Researcher: How does a binder grip a sheet of exposed aromatic rings bordered by charged side chains and polar loops? That is the problem at this site on an immunoglobulin V-set domain-containing protein from Sparus aurata.

The target is: LTALIHELFLPLGVGCEELSPDKNEESSLEDSTVTLSYTYSKQADSNDHFFWYQQYPGKPPEFLLYISGLNVTRPAESLKSDTKFSTKLSEEKRGVILQISSAAVTDSVVYYCAVSDFNSHDTENQIR

The starting nanobody, our first parent, is: EVQLVESGGGLVQAGGSLRLSCVASGITGELALMAWYRQPPGNERDWVATILFEDTKYADSVKGRFTVSRDNAKNTLYLQMNSLEPEDTATYYCWDELLKIWGQGTLVTVSS

The predicted pose of the binder on its target:
């Protein structure tokens, strides 16, 4: 069994909407398809941009997939020919879904979904 | 550790051009959502431009004069600044929106 743990990263800013993971952990048998999902606090629209990341222990997060509130997707450049990961919006655009095909023990890492408003100026005021 | 390092700042006469670079180190993937900010002397940081993959947006004060671009192979974000004005004098910072990381800044001074 593979246990996948994900944490929610949300950009801070005026008018940003919160994402909530539907589960904090997910387990699966090897070679099955794993589905991770987040619920969005509103119906996604053209101003919403969602980003999936994968993070191995001790490593920085790595960008995997993008999806807009208009259901337009883009994989990271390194994954253009890769079918391991796919993403979609739920019906009515209130959720964001990541699918991991052919799950392996090496996929048992942390996955994050972040949302950002491409036009927002306020998120730049937060310094880590 | 991921770090952003800006370079290319300096002194330039009004009407001139500069190209700023922001090199990311310690990154293991694509820089999806990046921005440029600037801090004029004695003022707060102001948004300049944002790039999401190939899509760009600019503050009204720089539209038509500044162009943001990137080179994923070099993990580098660029800001091409043309037709510079004294009001463009500032320390310019790059920002990774998703990782919430600032660069150290590079000073641009535009003389009359």
């Amino acid at each position: 069994l593979t246990a996948l743990i994900h944490e929610l990263f949300l950009p801070l800013g005026v008018g940003c909407e919160e994402l909530s993971p539907d589960k904090n952990e997910e387990s699966s048998l090897e070679d099955s398809t794993v589905t991770l999902s987040y619920t969005y606090s509103k119906q996604a629209d053209s101003n919403d941009h969602f980003f999936w990341y994968q993070q191995y222990p001790g490593k920085p997060p790595e960008f995997l997939l993008y999806i807009s509130g208009l259901n337009v997707t883009r994989p990271a450049e390194s994954l253009k020919s890769d079918t391991k990961f796919s993403t979609k919006l739920s019906e009515e655009k209130r959720g964001v879904i990541l699918q991991i095909s052919s799950a392996a023990v090496t996929d048992s890492v942390v996955y994050y979904c972040a949302v950002s408003d491409f036009n927002s100026h306020d998120t730049e005021n937060q310094i880590r | 550790e991921v770090q952003l390092v800006e370079s290319g700042g300096g002194l330039v006469q009004a009407g001139g051009s500069l190209r700023l670079s922001c090199v990311a180190s310690g990154i293991t993937g694509e820089l999806a959502l990046m921005a440029w900010y600037r801090q004029p002397p004695g003022n707060e940081r102001d948004w300049v431009a944002t790039i999401l993959f190939e899509d760009t947006k600019y503050a009204d004060s720089v539209k038509g004069r500044f162009t943001v671009s990137r080179d994923n192979a070099k993990n580098t974000l660029y800001l091409q600044m043309n037709s510079l004005e004294p009001e463009d004098t500032a320390t310019y910072y790059c920002w990774d929106e998703l990782l919430k990381i600032w660069g150290q800044g590079t000073l641009v001074t535009v003389s009359s």

Modeller: Every structure and binding outcome here is a prediction, and none is a measurement. Numbering runs sequentially along each chain, with no antibody scheme.

Researcher: The first round changes the binder's CDR1: tyrosine in place of Glu30, tryptophan in place of Ala32 and valine in place of Leu33. What happens?

Modeller: Predicted binding is weaker. Position 30 gives up a salt bridge to target Arg74 and a hydrogen bond to the Glu77 backbone, touching Phe63 instead. Trp32 loses target Phe51, and Val33 loses Phe118. No single mutation can be blamed.

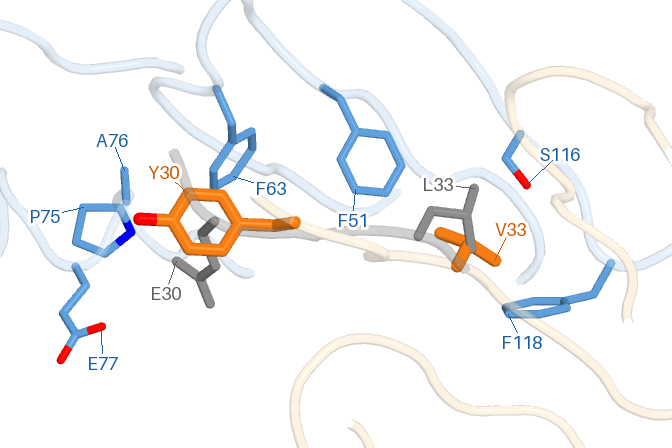
Tyr30 and Val33 near target Phe51, Phe63, Glu77 and Phe118, with old side chains gray, new ones orange and target residues blue. Here and below, any dashes link polar atoms that lie close in one sampled model; only those that persist from model to model count as bonds in the text.

Researcher: What about valine in place of Leu52, in CDR2?

Modeller: It is inferior by the score. Leucine lies against target His49, Phe51, Tyr66 and Phe118, whereas valine only grazes His49. The shorter side chain probably cannot reach into this aromatic cluster.

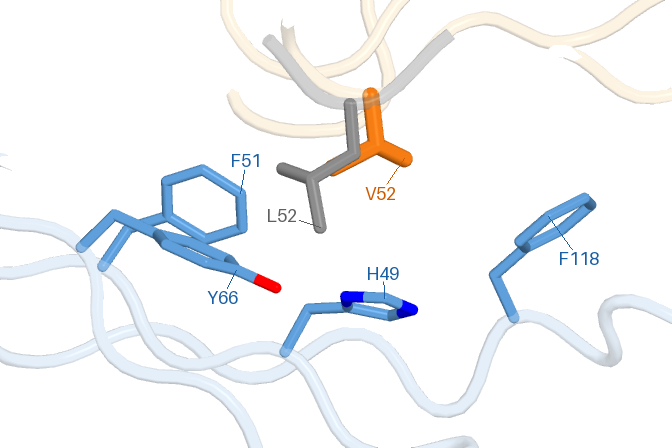
Valine in place of Leu52, with target His49, Phe51, Tyr66 and Phe118.

Researcher: And arginine in place of its neighbour, Phe53?

Modeller: Predicted binding is much weaker, and no reliable complex emerges. The phenylalanine rests against target Phe63, Tyr66 and Arg74. Arginine removes that ring and would plausibly bring positive charge too near Arg74.

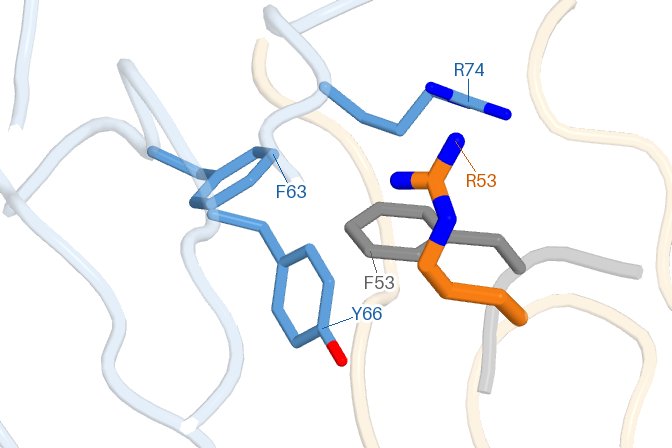
Arginine in place of Phe53, with target Phe63, Tyr66 and Arg74.

Researcher: How does alanine in place of Asp55, also in CDR2, compare?

Modeller: The score is about level, so the parent stays. Contact with target Phe118 fades, and the binder's Glu54 loses its salt bridge to Arg74. Neither seems essential.

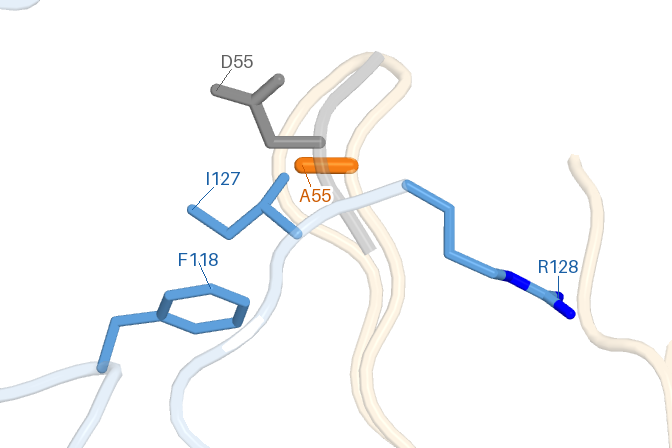
Alanine in place of Asp55, with target Phe118, Ile127 and Arg128.

Researcher: Suppose we put valine in place of the binder's Phe53.

Modeller: That gives weaker predicted binding. Valine keeps target Tyr66 and Arg74 but trades Phe63 for Phe51, and the binder resettles, loosening several contacts elsewhere. Hydrophobicity alone appears insufficient where a broad ring fits.

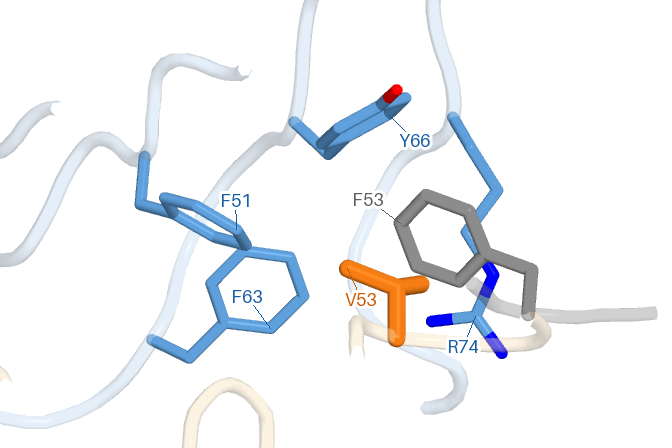
Valine in place of Phe53, with target Phe51, Phe63, Tyr66 and Arg74.

Researcher: What does phenylalanine in place of Leu33 do in CDR1?

Modeller: The variant is inferior by the score. Like leucine, the ring meets target Phe51 and Phe118, but the binder moves and its Ala32 leaves Phe51. The extra bulk may displace the loop.

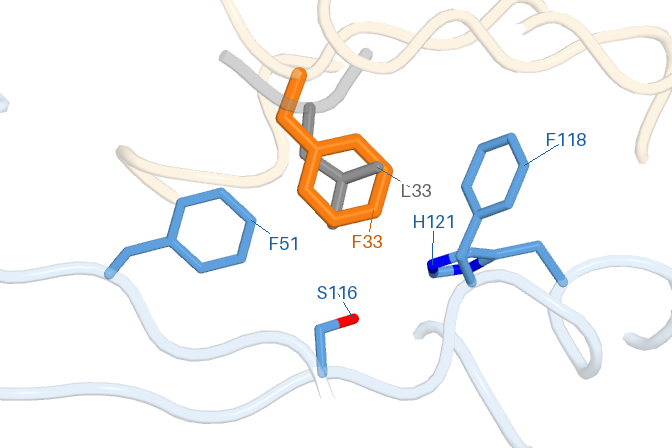
Phenylalanine in place of Leu33, with target Phe51, Ser116, Phe118 and His121.

Researcher: And glycine in place of Ala32 next door?

Modeller: Predicted binding weakens. Alanine's methyl touches target Phe51 and Phe63, while glycine holds no lasting contact. It may also make the loop more flexible.

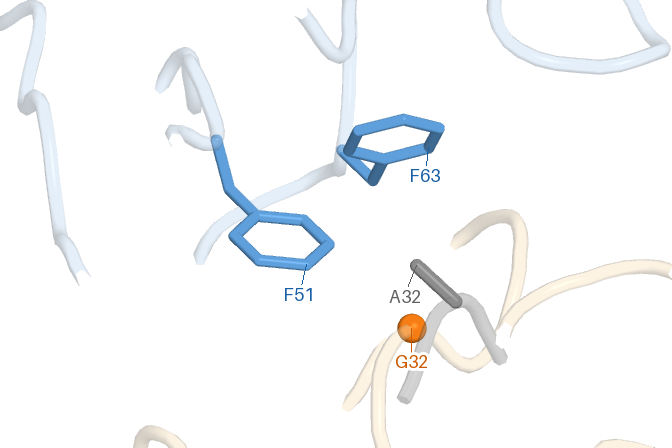
Glycine in place of Ala32, with target Phe51 and Phe63.

Researcher: What follows from phenylalanine in place of Gly29, in the same loop?

Modeller: By the score it is far inferior, with no dependable placement. Glycine only brushes target Glu62, so lost contacts do not explain this. Perhaps the loop needs glycine's backbone freedom, or lacks room for a ring.

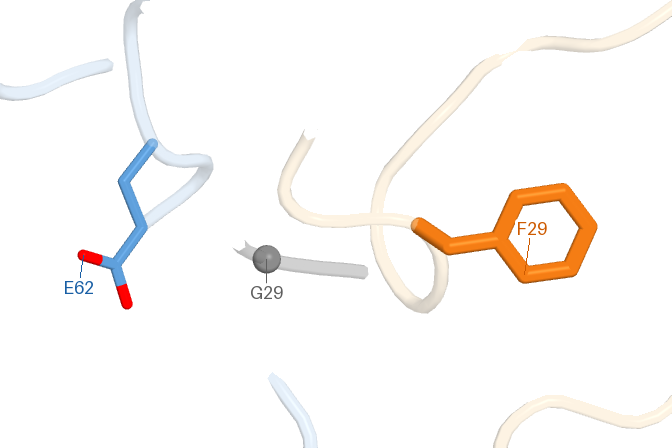
Phenylalanine in place of Gly29, overlaid on the parent's pose near target Glu62.

Researcher: This round spans the CDRs: serine in place of Glu30, isoleucine in place of Lys57 and isoleucine in place of Leu98. The result?

Modeller: Predicted binding is far weaker, and the complex is too uncertain to read. In the parent, Glu30 bonds to target Arg74 and Glu77, Lys57 hydrogen-bonds to Asn119, and Leu98 meets Phe51 and Tyr53. Removing polar links on both flanks could be responsible, but the mutations are not separated.

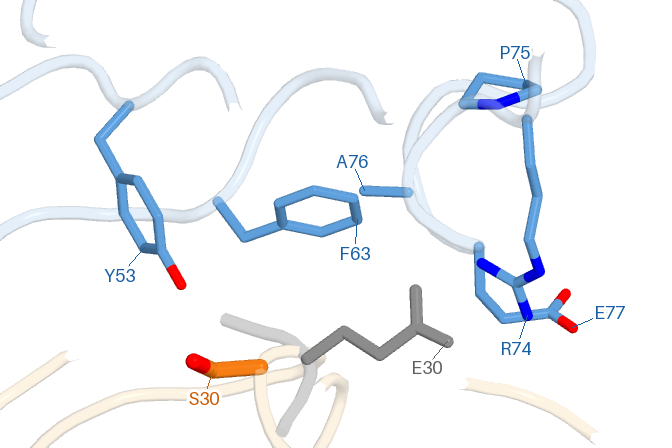
Serine in place of Glu30, overlaid on the parent's pose near target Phe63, Arg74 and Glu77.

Researcher: What about proline in place of Ala32, in CDR1?

Modeller: It is superior by the score and becomes the parent. Proline keeps target Phe51 and Phe63, while the binder's Glu30 gains Phe63 and eases away from the like charge of Glu77. A compact ring probably suits these aromatic faces and steadies the loop.

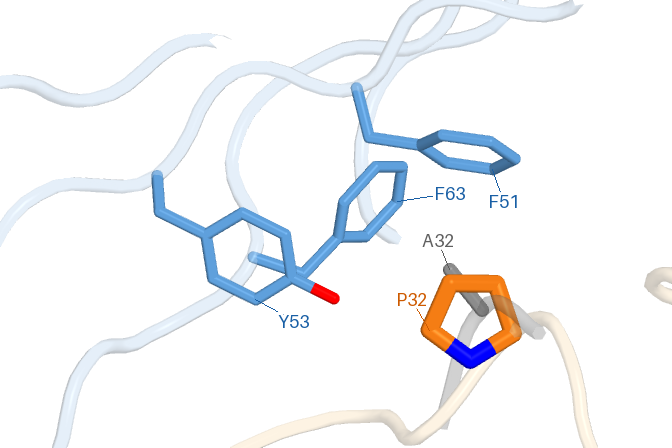
Proline in place of Ala32, with target Phe51, Tyr53 and Phe63.

Researcher: In CDR3, how does lysine in place of Glu97 fare?

Modeller: Predicted binding is stronger, and Lys97 joins Pro32 in the parent. Glutamate hardly reaches target Ser116. Lysine forms a salt bridge with Asp117 and hydrogen bonds to the backbone of Asp117 and Ser120. That apparently outweighs the binder's Lys57 losing a salt bridge to target Asp122.

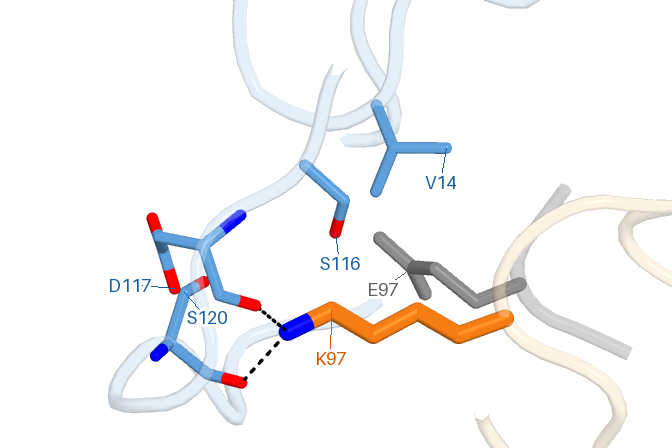
Lysine in place of Glu97, with target Ser116, Asp117 and Ser120.

Researcher: And isoleucine in place of Thr56, in CDR2?

Modeller: Predicted binding is essentially unchanged, so we keep threonine. Both residues only skim target Phe118, leaving the added hydrophobic surface little to cover.

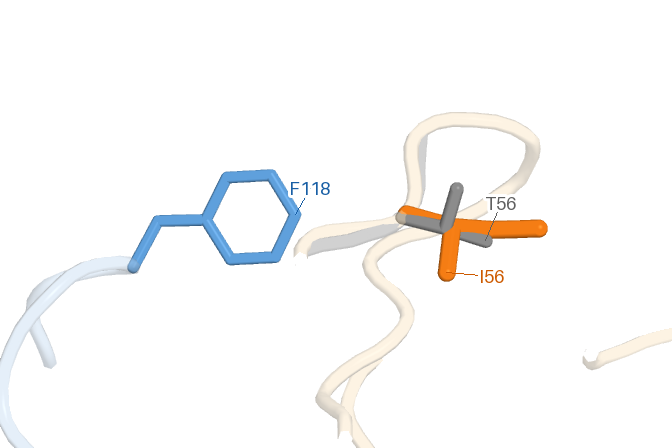
Isoleucine in place of Thr56, with target Phe118.

Researcher: What about asparagine in place of the binder's Glu54?

Modeller: It roughly ties with the parent and is not kept. The salt bridge to target Arg74 disappears, while contacts with the Phe118 loop rearrange. Either the bridge contributes little or those adjustments offset it.

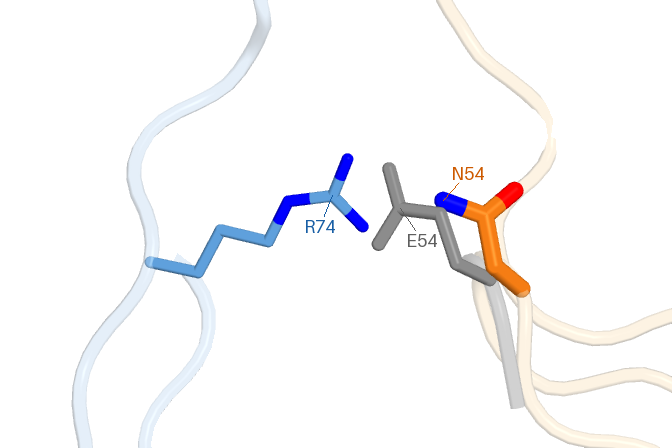
Asparagine in place of Glu54, with target Arg74.

Researcher: Now the binder takes tryptophan in place of Thr50, alanine in place of Phe53 and histidine in place of Lys97. How does it do?

Modeller: It is far inferior by the score. Trp50 retains target Phe118, but Ala53 loses Phe63 and Tyr66 and scarcely reaches Arg74. His97 exchanges lysine's bonds for contacts with target Phe51, Val115 and Ser116. Losing the ring at 53 fits earlier rounds, though its share is unknown.

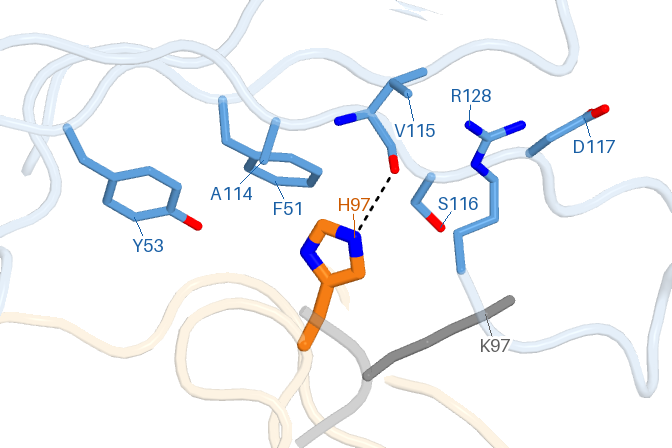
Histidine in place of Lys97, with target Phe51, Val115, Ser116 and Asp117.

Researcher: What of glutamate in place of the binder's Leu33, arginine in place of Lys57 and isoleucine in place of Leu98?

Modeller: Predicted binding is stronger, and all three carry forward. Position 33 swaps contact with target Phe51 for a hydrogen bond to Ser116. Arg57 preserves contacts with Phe118 and Asn119, and Ile98 those with Phe51 and Tyr53. The binder's Leu99 gains target Tyr53 and Pro61, although Lys97 loses its salt bridge. The credit belongs to the combination.

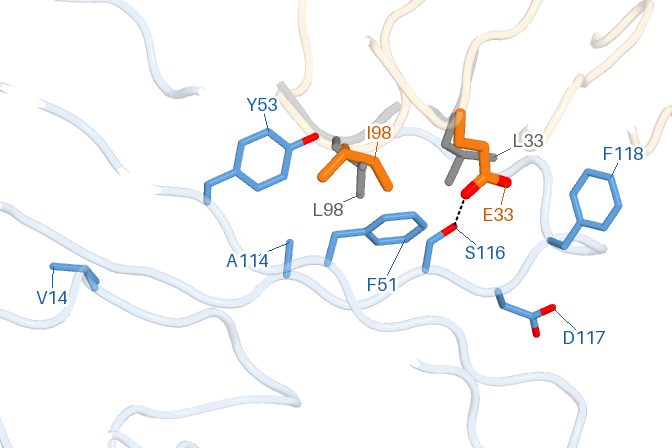
Isoleucine in place of Leu98 and glutamate in place of Leu33, with target Phe51, Tyr53 and Ser116.

Researcher: On this parent, what does tyrosine in place of Glu30 do alone?

Modeller: The score marks it inferior. Both side chains touch target Phe63, but tyrosine forfeits the hydrogen bond to the Glu77 backbone. That bond seems worth the nearby like charge.

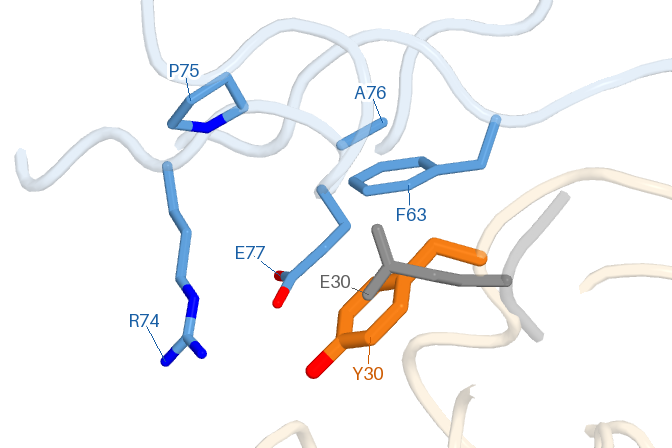
Tyrosine in place of Glu30, with target Phe63, Arg74 and Glu77.

Researcher: And histidine in place of the binder's Lys97, by itself?

Modeller: Weaker binding is predicted. Histidine hydrogen-bonds to target Ser116 instead of the backbone of Asp117 and Ser120, and the binder's Thr28 and Leu99 lose target Glu62 and Tyr53, respectively. Lysine's reach and charge probably suit the loop's carbonyls better.

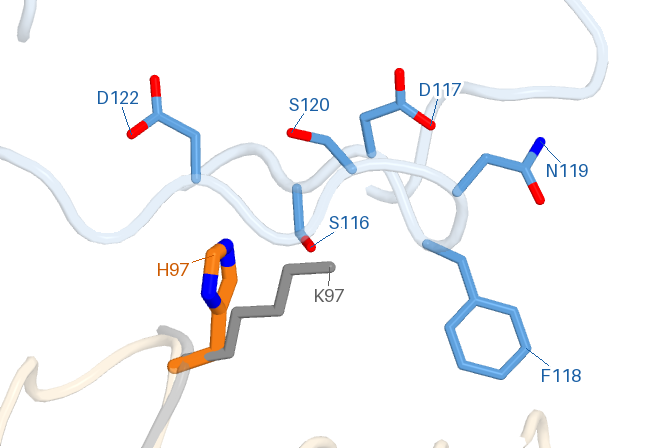
Histidine in place of Lys97, with target Ser116, Asp117 and Ser120.

Researcher: Which design comes out best overall?

Modeller: The one carrying Pro32, Glu33, Arg57, Lys97 and Ile98. It is far superior to the start by the score, with a confidently predicted interface.

Its sequence is: EVQLVESGGGLVQAGGSLRLSCVASGITGELPEMAWYRQPPGNERDWVATILFEDTRYADSVKGRFTVSRDNAKNTLYLQMNSLEPEDTATYYCWDKILKIWGQGTLVTVSS

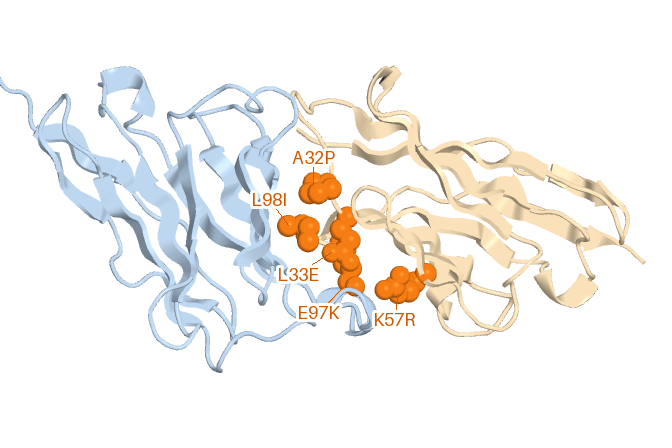
The final complex, with the target pale blue, the binder pale orange and side chains that differ from the start as orange spheres.

Researcher: So what does this target want from a binder?

Modeller: The predictions favor closely fitted nonpolar side chains over the target's aromatic sheet: compact proline at binder position 32, leucine's reach at 52 and a phenyl ring at 53, with aliphatic residues at 98 and 99 covering target Tyr53.

At the edges they favor hydrogen bonds to the target's backbone, from binder Glu30 to Glu77 and from binder Lys97 to Asp117 and Ser120. Glu33, Arg57 and Ile98 are supported only as a set. Binder positions 54 to 56 tolerate the mutations tried, and the salt bridge from Glu54 looks dispensable.

They argue against shortening 52, replacing the ring at 53 with valine or arginine, putting glycine at 32, and introducing rings at 29, 30, 33 or 97.